Swapping side chains on a nanobody against a DUF3848 domain-containing protein

The target, a DUF3848 domain-containing protein from Eubacteriales: MTKNEILNHKVWQKMQAELDSFISEFKTKPPGELIESAYELIYKQDILQSFDFDVDGNYPLTDEQAKALLSMKNPLDYLYQEWLDYDDSVLDTLRQSNDFAIDKQIERLKTRAEKEREVR

The starting nanobody, numbered sequentially along its chain: EVQLVESGGGLVQPGRSLTLSCAASGFDVYDFFTGWYRQAPGKQRELVAAIRRRSTLYADSVKGRFTISRDNAKNSIYLQMNSLRPEDTALYYCARVTKSRNGGLDIVWGQGTQVTVSS

Predicted structure:
């Protein structure tokens, strides 16, 4: 497997594990949380599926994009929270929201590296 | 205008089956979170089942007995309810849930269809 293929596979594994953990927690939630929790579960499933990681020969992320997502503890939750804040008053998709959110994390990592160079 | 119209409710005996339908207009059911909720007298409205694209979700209380499905050509969702129990008695609502511009959720509800499971 190439480096890019390995990175894409790692992102997929990490997000799938995160989704499985959320499903386990969902089963313990009280009825009053069902609307928000159900929406969150369905959209997290759809966010993960939107990358098409499970299509043969498909590696949708660049090395930079994959590294940005792998730098986070909970990249699937990050993408979901960014979806909630994303302006969908135009014709938006989860794919467009994901791309925007990933770019934001890339920029945050660049800013952090610049600040660390400025400090001793 | 977004509208949801439920049908198929009724009085049935325990152990029997019933199919609820929800005809949607003003949006494409494939692309949006839609689902079934129910409310029994004196209780909070609760999730029954939801669907968006290839993803489905069921409340634990109905898993294995109820099946949500979608017909994209008719822009409709359905709830197949098997092995009905008296505790399934409720007003059943079809709903579409979208995010609001202020960070919360917006819900469009149908008027509901009554399901009564009784001897």
């Amino acid at each position: 497997m190439t480096k890019n293929e390995i990175l894409n596979h790692k992102v997929w594994q990490k997000m799938q594990a995160e989704l499985d953990s959320f499903i386990s927690e969902f089963k313990t939630k009280p009825p009053g949380e069902l609307i928000e929790s159900a929406y969150e579960l369905i959209y997290k499933q759809d966010i993960l599926q939107s990358f098409d990681f499970d299509v043969d020969g498909n590696y949708p992320l660049t090395d930079e994009q994959a590294k940005a997502l792998l730098s986070m503890k909970n990249p699937l939750d990050y993408l979901y929270q960014e979806w909630l804040d994303y302006d969908d008053s135009v014709l938006d998709t989860l794919r467009q929201s994901n791309d925007f959110a990933i770019d934001k994390q890339i920029e945050r990592l660049k800013t952090r590296a610049e600040k660390e160079r400025e400090v001793r | 205008e977004v509208q949801l119209v439920e049908s198929g409710g009724g009085l049935v005996q325990p152990g029997r089956s019933l199919t609820l339908s929800c005809a949607a207009s003003g949006f494409d059911v494939y692309d949006f979170f839609t689902g079934w909720y129910r409310q029994a007298p004196g209780k909070q409205r609760e999730l029954v089942a939801a669907i968006r694209r290839r993803s489905t979700l069921y409340a634990d209380s109905v898993k294995g007995r109820f099946t949500i499905s979608r017909d994209n050509a008719k822009n409709s969702i359905y709830l197949q309810m098997n092995s009905l129990r008296p505790e399934d008695t409720a007003l059943y609502y079809c709903a579409r849930v979208t995010k609001s511009r202020n960070g919360g959720l917006d819900i469009v509800w149908g008027q509901g269809t009554q399901v009564t499971v009784s001897s």

All structures and binding outcomes here are computed, not measured.

1. What happens if the binder swaps phenylalanine 32 to glutamine and lysine 99 to arginine? Phe32, in CDR1, only grazes the target's Tyr43. Lys99, in CDR3, lies against target Trp83, Leu84 and Asp88 and hydrogen-bonds to the backbone of Trp83 and Tyr86. Prediction: the design ranks higher than the start and becomes the incumbent. Gln32 stays marginal, while Arg99 gives up the Tyr86 bond and forms a salt bridge with Asp88. That charge pairing may explain the gain, though neither swap is tested alone.

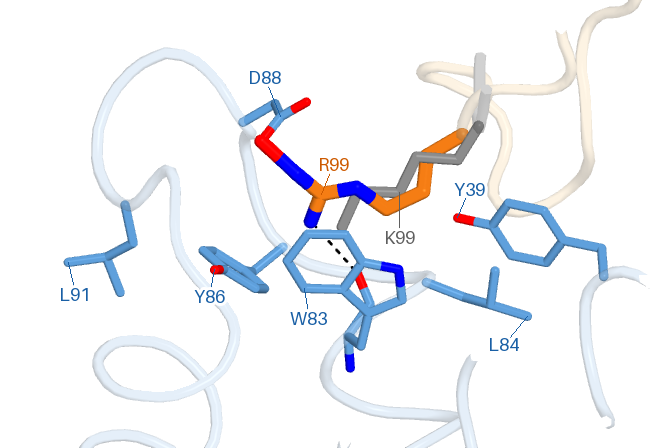
Lysine 99 to arginine near target Trp83, Leu84 and Asp88, with the old side chain gray, the new one orange and target residues blue. In every panel, a dashed line is a polar contact in that particular model; the text follows the consensus of the predictions, so the two can differ.

2. How about threonine 34 to valine, asparagine 102 to serine and leucine 105 to tyrosine? Only Leu105, in CDR3, touches the target steadily, at Glu36 and Tyr39. Prediction: the design underperforms in silico, and the incumbent stays. Tyr105 keeps the same partners, but the binder's Arg99 loses its hold on Trp83 and its salt bridge to Asp88. The combination may shift CDR3.

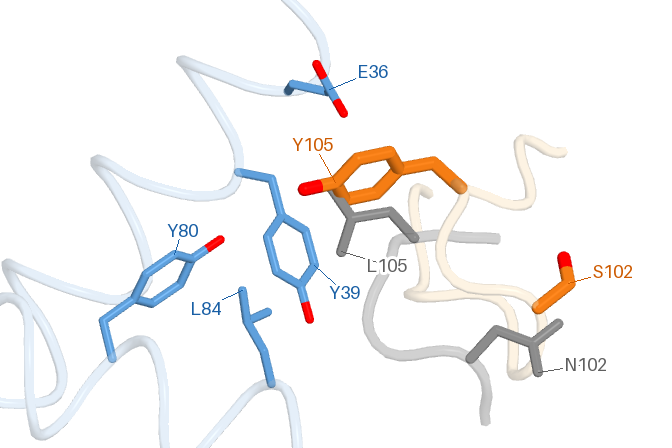
Leucine 105 to tyrosine and asparagine 102 to serine, with target Glu36 and Tyr39.

3. What follows from arginine 99 to histidine, glycine 104 to glutamate and leucine 105 to tyrosine, all in CDR3? On the target, Arg99 engages Trp83, Leu84 and Asp88, Gly104 skims Leu84, and Leu105 rests on Glu36 and Tyr39. Prediction: the set is predicted to be advantageous, and all three swaps carry forward. His99 nestles against Tyr39 and Leu84, and its backbone hydrogen-bonds with Asp88, including to that residue's own backbone. Glu104 has no stable partner, and Tyr105 keeps leucine's. The backbone pairing plausibly anchors the loop better than the salt bridge did, but the credit cannot be divided.

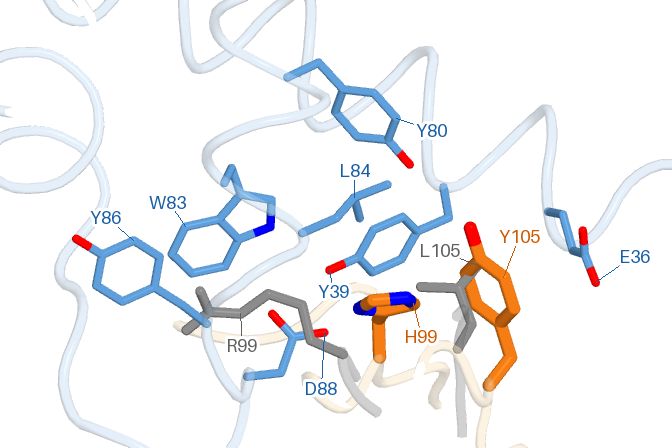
Arginine 99 to histidine and leucine 105 to tyrosine, with target Glu36, Tyr39, Leu84 and Asp88.

4. What do arginine 53 to tyrosine and serine 55 to asparagine do in CDR2? Arg53 forms a salt bridge with the target's Asp92, and Ser55 hydrogen-bonds to its Gln49 and the backbone of Asp46. Prediction: the design ranks far lower and is dropped. No reliable bound structure emerges, so its contacts are unknown. Removing a positive charge beside Asp92 is a possible cause.

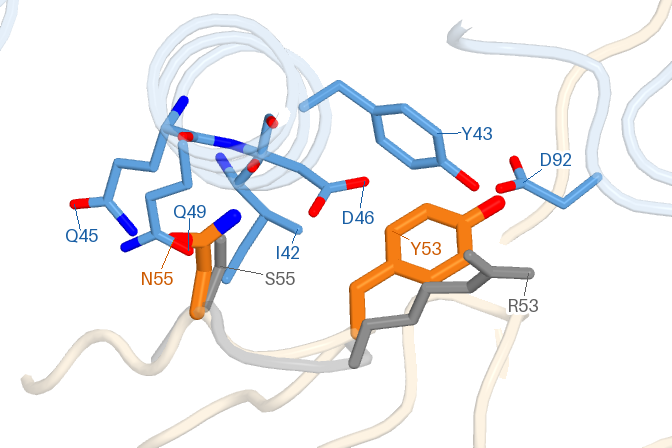
Arginine 53 to tyrosine and serine 55 to asparagine, laid onto the incumbent's pose near target Asp46, Gln49 and Asp92.

5. How does the binder respond to phenylalanine 33 to tyrosine and arginine 101 to histidine? Phe33, in CDR1, sits on the target's helical Ala38, Tyr39 and Ile42. Arg101, in CDR3, runs along target Asp85, Tyr86 and Asp87, with a backbone bond to Asp87. Prediction: modelled binding is reduced, so neither swap stays. Tyr33 covers the same patch, while His101 hydrogen-bonds to Asp87 but lies against only Asp85. Either a hydroxyl on a greasy patch or a shorter, mostly neutral side chain among aspartates could be responsible.

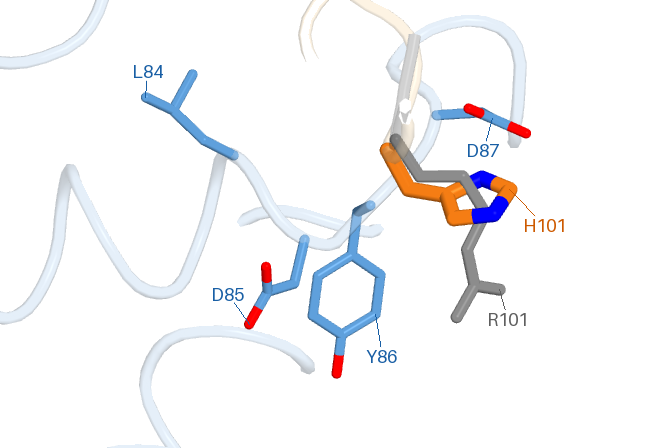
Arginine 101 to histidine, with target Asp85, Tyr86 and Asp87.

6. What comes of glutamine 32 to tyrosine with histidine 99 to lysine? Gln32 brushes the target's Tyr43, Asp88 and Ser89, while His99 touches its Tyr39 and Leu84 and pairs with Asp88. Prediction: the design underperforms badly in silico. Tyr32 hardly reaches the target. Lys99 bonds to the backbone of target Trp83 and Tyr86 and forms a salt bridge with Asp88, but the backbone pairing with Asp88 and the Tyr39 contact vanish. Charge seems a poor substitute for histidine's fit.

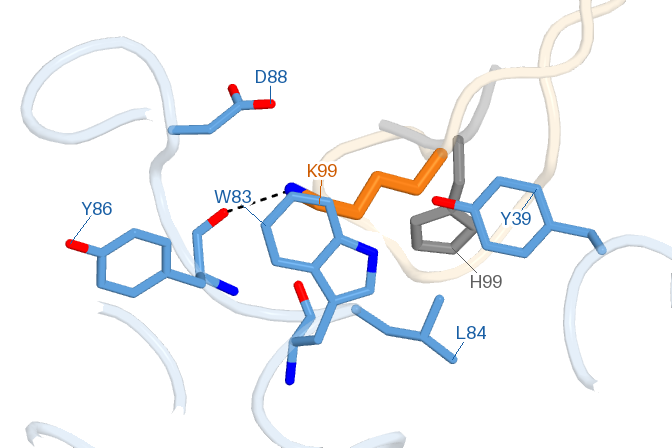
Histidine 99 to lysine, with target Tyr39, Trp83, Tyr86 and Asp88.

7. Where do arginine 52 to tyrosine and threonine 56 to phenylalanine lead? In CDR2, Arg52 lies across the target's Ile42 and Tyr43, hydrogen-bonds to Tyr43 and forms a salt bridge with Asp46. Thr56 bonds through its backbone to target Gln45. Prediction: the pair is predicted to be severely damaging. Tyr52 touches the same residues without the polar bonds, Phe56 makes only glancing contact, and the binder's Arg54 loses its bonds to target Gln49 and Asp52. A neutral ring probably cannot replace arginine beside Asp46, although Phe56 may share the blame.

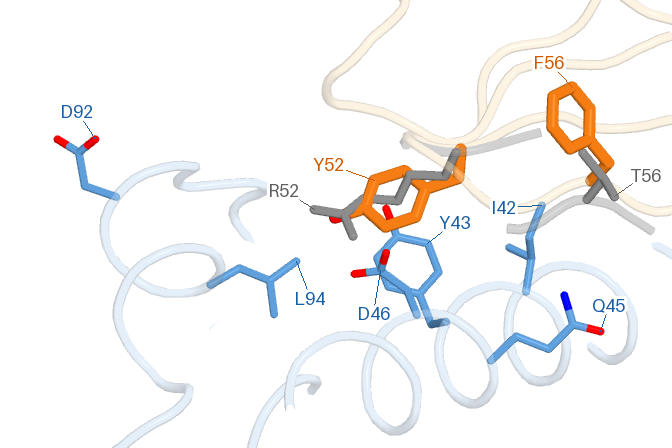
Arginine 52 to tyrosine and threonine 56 to phenylalanine, with target Ile42, Tyr43, Gln45 and Asp46.

8. What if CDR2 takes alanine 50 to glutamate, serine 55 to asparagine and threonine 56 to tyrosine? Ala50 touches the target's Ile42, Ser55 bonds to its Asp46 and Gln49, and Thr56 to its Gln45. Prediction: this design ranks much lower than the incumbent. It cannot be placed on the target with confidence. One suspect is Glu50, which would put a larger, charged group beside hydrophobic Ile42.

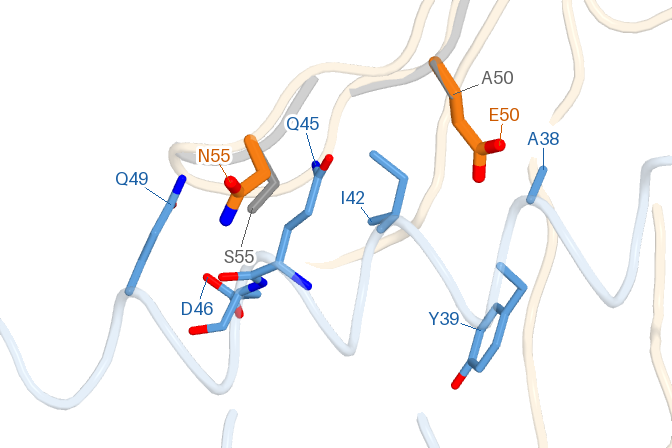
Alanine 50 to glutamate and serine 55 to asparagine, laid onto the incumbent's pose near target Ile42, Asp46 and Gln49.

9. How do threonine 56 to isoleucine, histidine 99 to lysine and asparagine 102 to serine fare? Thr56 and His99 make backbone bonds to the target's Gln45 and Asp88 respectively, and Asn102 has no lasting contact. Prediction: computed binding is sharply reduced. Ile56 loses the Gln45 bond and Ser102 remains unengaged. Lys99 keeps histidine's contacts with target Tyr39 and Leu84 but not the Asp88 pairing. Both returns to lysine share that loss, which makes it a likely cause.

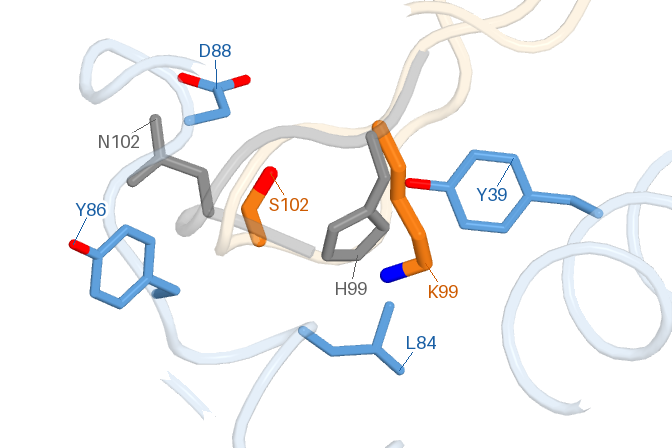
Histidine 99 to lysine and asparagine 102 to serine, with target Tyr39, Leu84 and Asp88.

10. What is the effect of threonine 98 to isoleucine and tyrosine 105 to phenylalanine? In CDR3, Thr98 leans on the target's Asp88, and Tyr105 on its Glu36 and Tyr39. Prediction: the swaps are predicted to be tolerated, ranking about level, and the incumbent stays. Both new residues keep the same partners, suggesting that neither hydroxyl is essential.

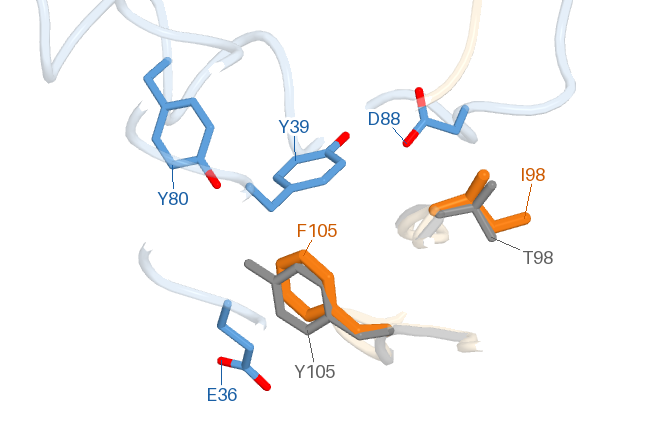
Threonine 98 to isoleucine and tyrosine 105 to phenylalanine, with target Glu36, Tyr39 and Asp88.

11. What about aspartate 31 to asparagine, glutamine 32 to tyrosine and arginine 54 to glutamate? The first two, in CDR1, only skim the target around Tyr43. Arg54, in CDR2, bonds to the backbone of target Gln49 and forms a salt bridge with Asp52. Prediction: modelled binding is essentially unchanged, and the swaps are not kept. Asn31 stays peripheral, Tyr32 settles against target Asp88, and Glu54 loses arginine's bonds. Those bonds may be dispensable, or offset by gains such as a backbone bond between binder Arg45 and target Glu33.

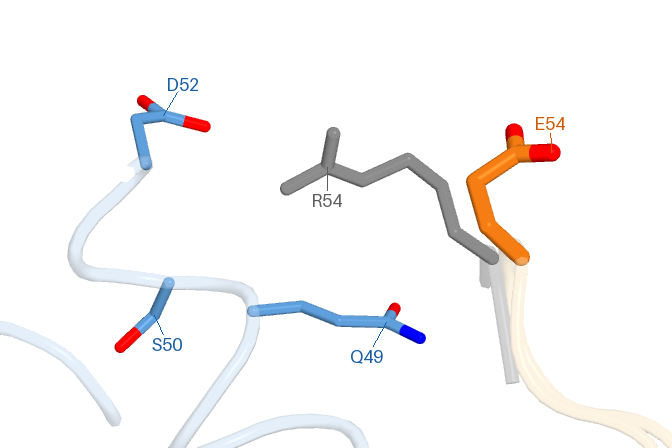
Arginine 54 to glutamate, with target Gln49, Ser50 and Asp52.

12. What results from glutamine 32 to tyrosine, histidine 99 to phenylalanine and tyrosine 105 to phenylalanine? Gln32 sits at the interface's edge, His99 pairs with the target's Asp88, and Tyr105 covers its Glu36 and Tyr39. Prediction: the design falls far below the incumbent in silico. There is no dependable bound structure to inspect. Since Tyr32 and Phe105 each appear in tolerated designs, suspicion falls on Phe99, whose ring is larger than histidine's and lacks its polar nitrogens.

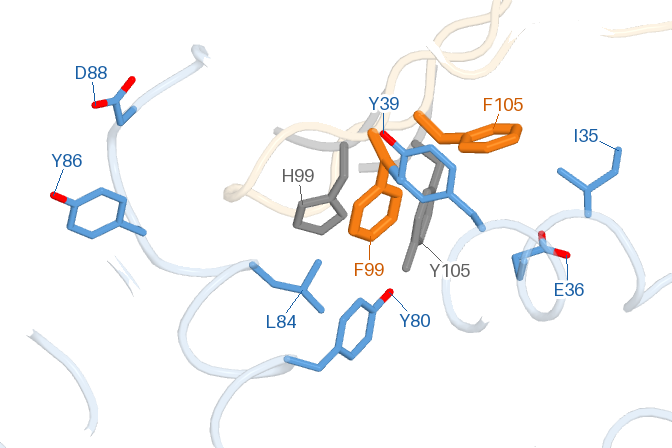
Histidine 99 and tyrosine 105 each swapped to phenylalanine, with target Glu36, Tyr39, Leu84 and Asp88.

13. What does serine 55 to asparagine do alone? Ser55 hydrogen-bonds to the target's Gln49 and the backbone of Asp46. Prediction: the design ranks about the same, and serine stays. Asn55 keeps a bond to Gln49 and rests on target Gln45, while the binder's Thr56 loses its bond there. This suggests that the drops in designs 4 and 8 depend on their other swaps.

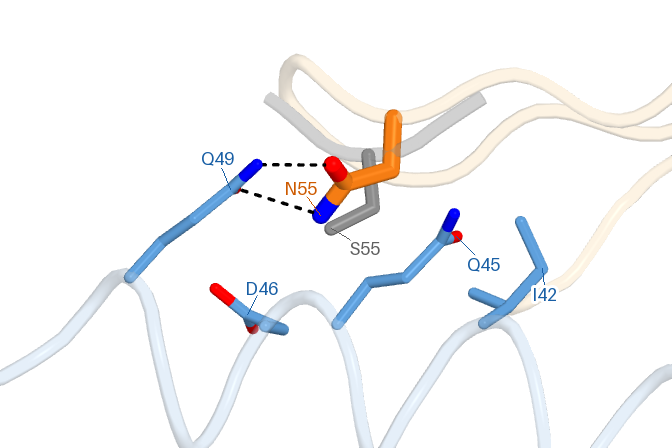
Serine 55 to asparagine, with target Gln45, Asp46 and Gln49.

14. And histidine 99 to proline by itself? His99 lies against the target's Tyr39 and Leu84 and bonds through its backbone to Asp88. Prediction: the swap is predicted to be highly damaging and is discarded. Pro99 still touches Tyr39 and Leu84, but the Asp88 bonds are gone. Proline has no backbone NH to donate and restricts loop shape, so this isolated swap supports the importance of that pairing.

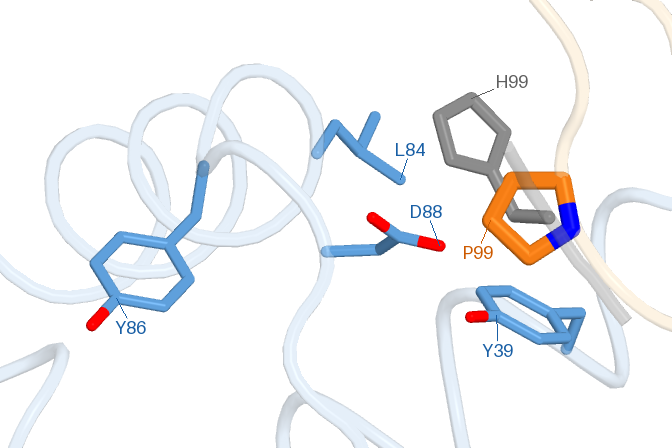
Histidine 99 to proline, with target Tyr39, Leu84 and Asp88.

15. How does isoleucine 107 to valine play out? Ile107, late in CDR3, sits against the target's Ile35. Prediction: the design outperforms the incumbent in silico and replaces it. Val107 still meets Ile35. The binder's framework residues Tyr37 and Arg45 gain hydrogen bonds to the backbone of target Glu33, while some contacts with target Phe26, Lys27 and Gly32 lapse. The smaller side chain may let the framework settle closer to Glu33.

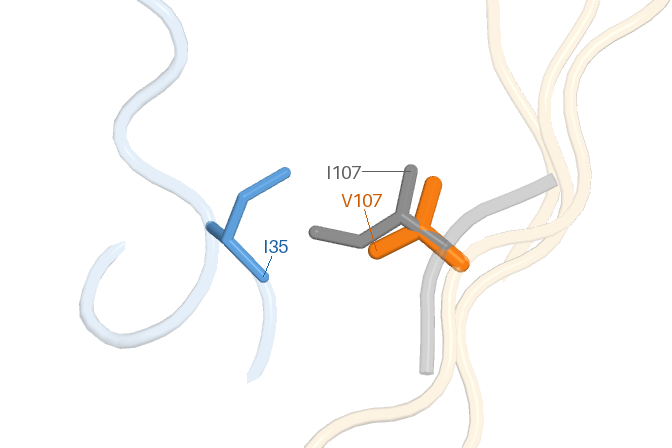
Isoleucine 107 to valine, with target Ile35.

16. What happens with phenylalanine 33 to tyrosine, arginine 52 to serine and tyrosine 105 to arginine? On the target, Phe33 covers Ala38, Tyr39 and Ile42, Arg52 now forms salt bridges with Asp46 and Asp92, and Tyr105 spans Ile35, Glu36 and Tyr39. Prediction: expected binding is greatly reduced, and the incumbent stands. The complex is too uncertain to read contacts from. Serine cannot supply arginine's salt bridges, a plausible cause that echoes design 7, though the other swaps may contribute.

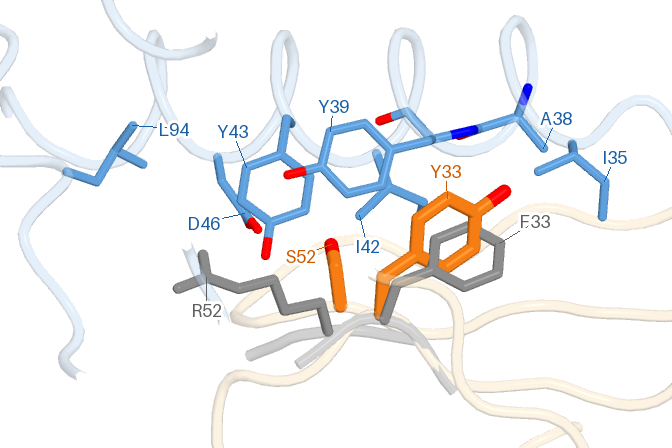
Phenylalanine 33 to tyrosine and arginine 52 to serine, laid onto the incumbent's pose near target Tyr39, Ile42, Tyr43 and Asp46.

The best overall is design 15, which ranks far higher than the start and has a confidently predicted interface. It carries phenylalanine 32 to glutamine, lysine 99 to histidine, glycine 104 to glutamate, leucine 105 to tyrosine and isoleucine 107 to valine.

Its sequence: EVQLVESGGGLVQPGRSLTLSCAASGFDVYDQFTGWYRQAPGKQRELVAAIRRRSTLYADSVKGRFTISRDNAKNSIYLQMNSLRPEDTALYYCARVTHSRNGEYDVVWGQGTQVTVSS

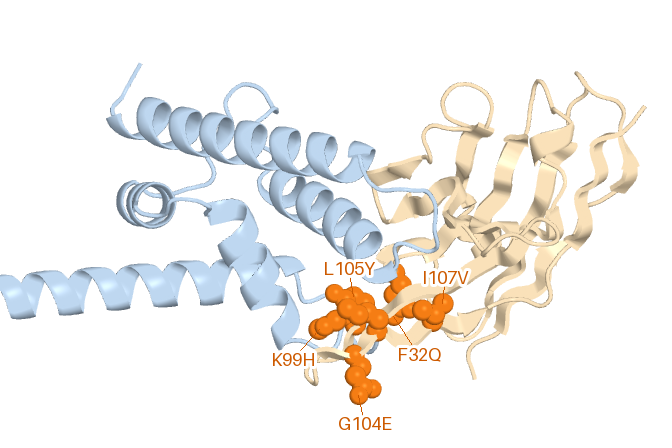
The final complex, with the target pale blue, the binder pale orange and side chains that differ from the start as orange spheres.

So what does this target want? The predictions favor hydrophobic cover for its helical Ile35, Ala38, Tyr39 and Ile42, supplied by the binder's Phe33, Ala50, Leu57, Tyr105 and Val107. Binder position 105 accepts tyrosine or phenylalanine, and valine is preferred to isoleucine at 107, with the framework bonding to the target's loop around Glu33.

They also favor histidine at binder position 99, its backbone paired with target Asp88, and arginines at 52, 53 and 101, facing the target's Asp46, Asp92 and the stretch from Asp85 to Asp87. The case for those arginines rests on combined swaps. Binder positions 31, 32, 54, 55 and 98 look more forgiving.

The clearest thing to avoid is replacing His99 with proline, followed by lysine or phenylalanine there. The predictions also disfavor designs that remove the positive charge at binder position 52 or 53 and, with less certain blame, those that put glutamate at 50, tyrosine at 33 or a bulkier side chain at 56.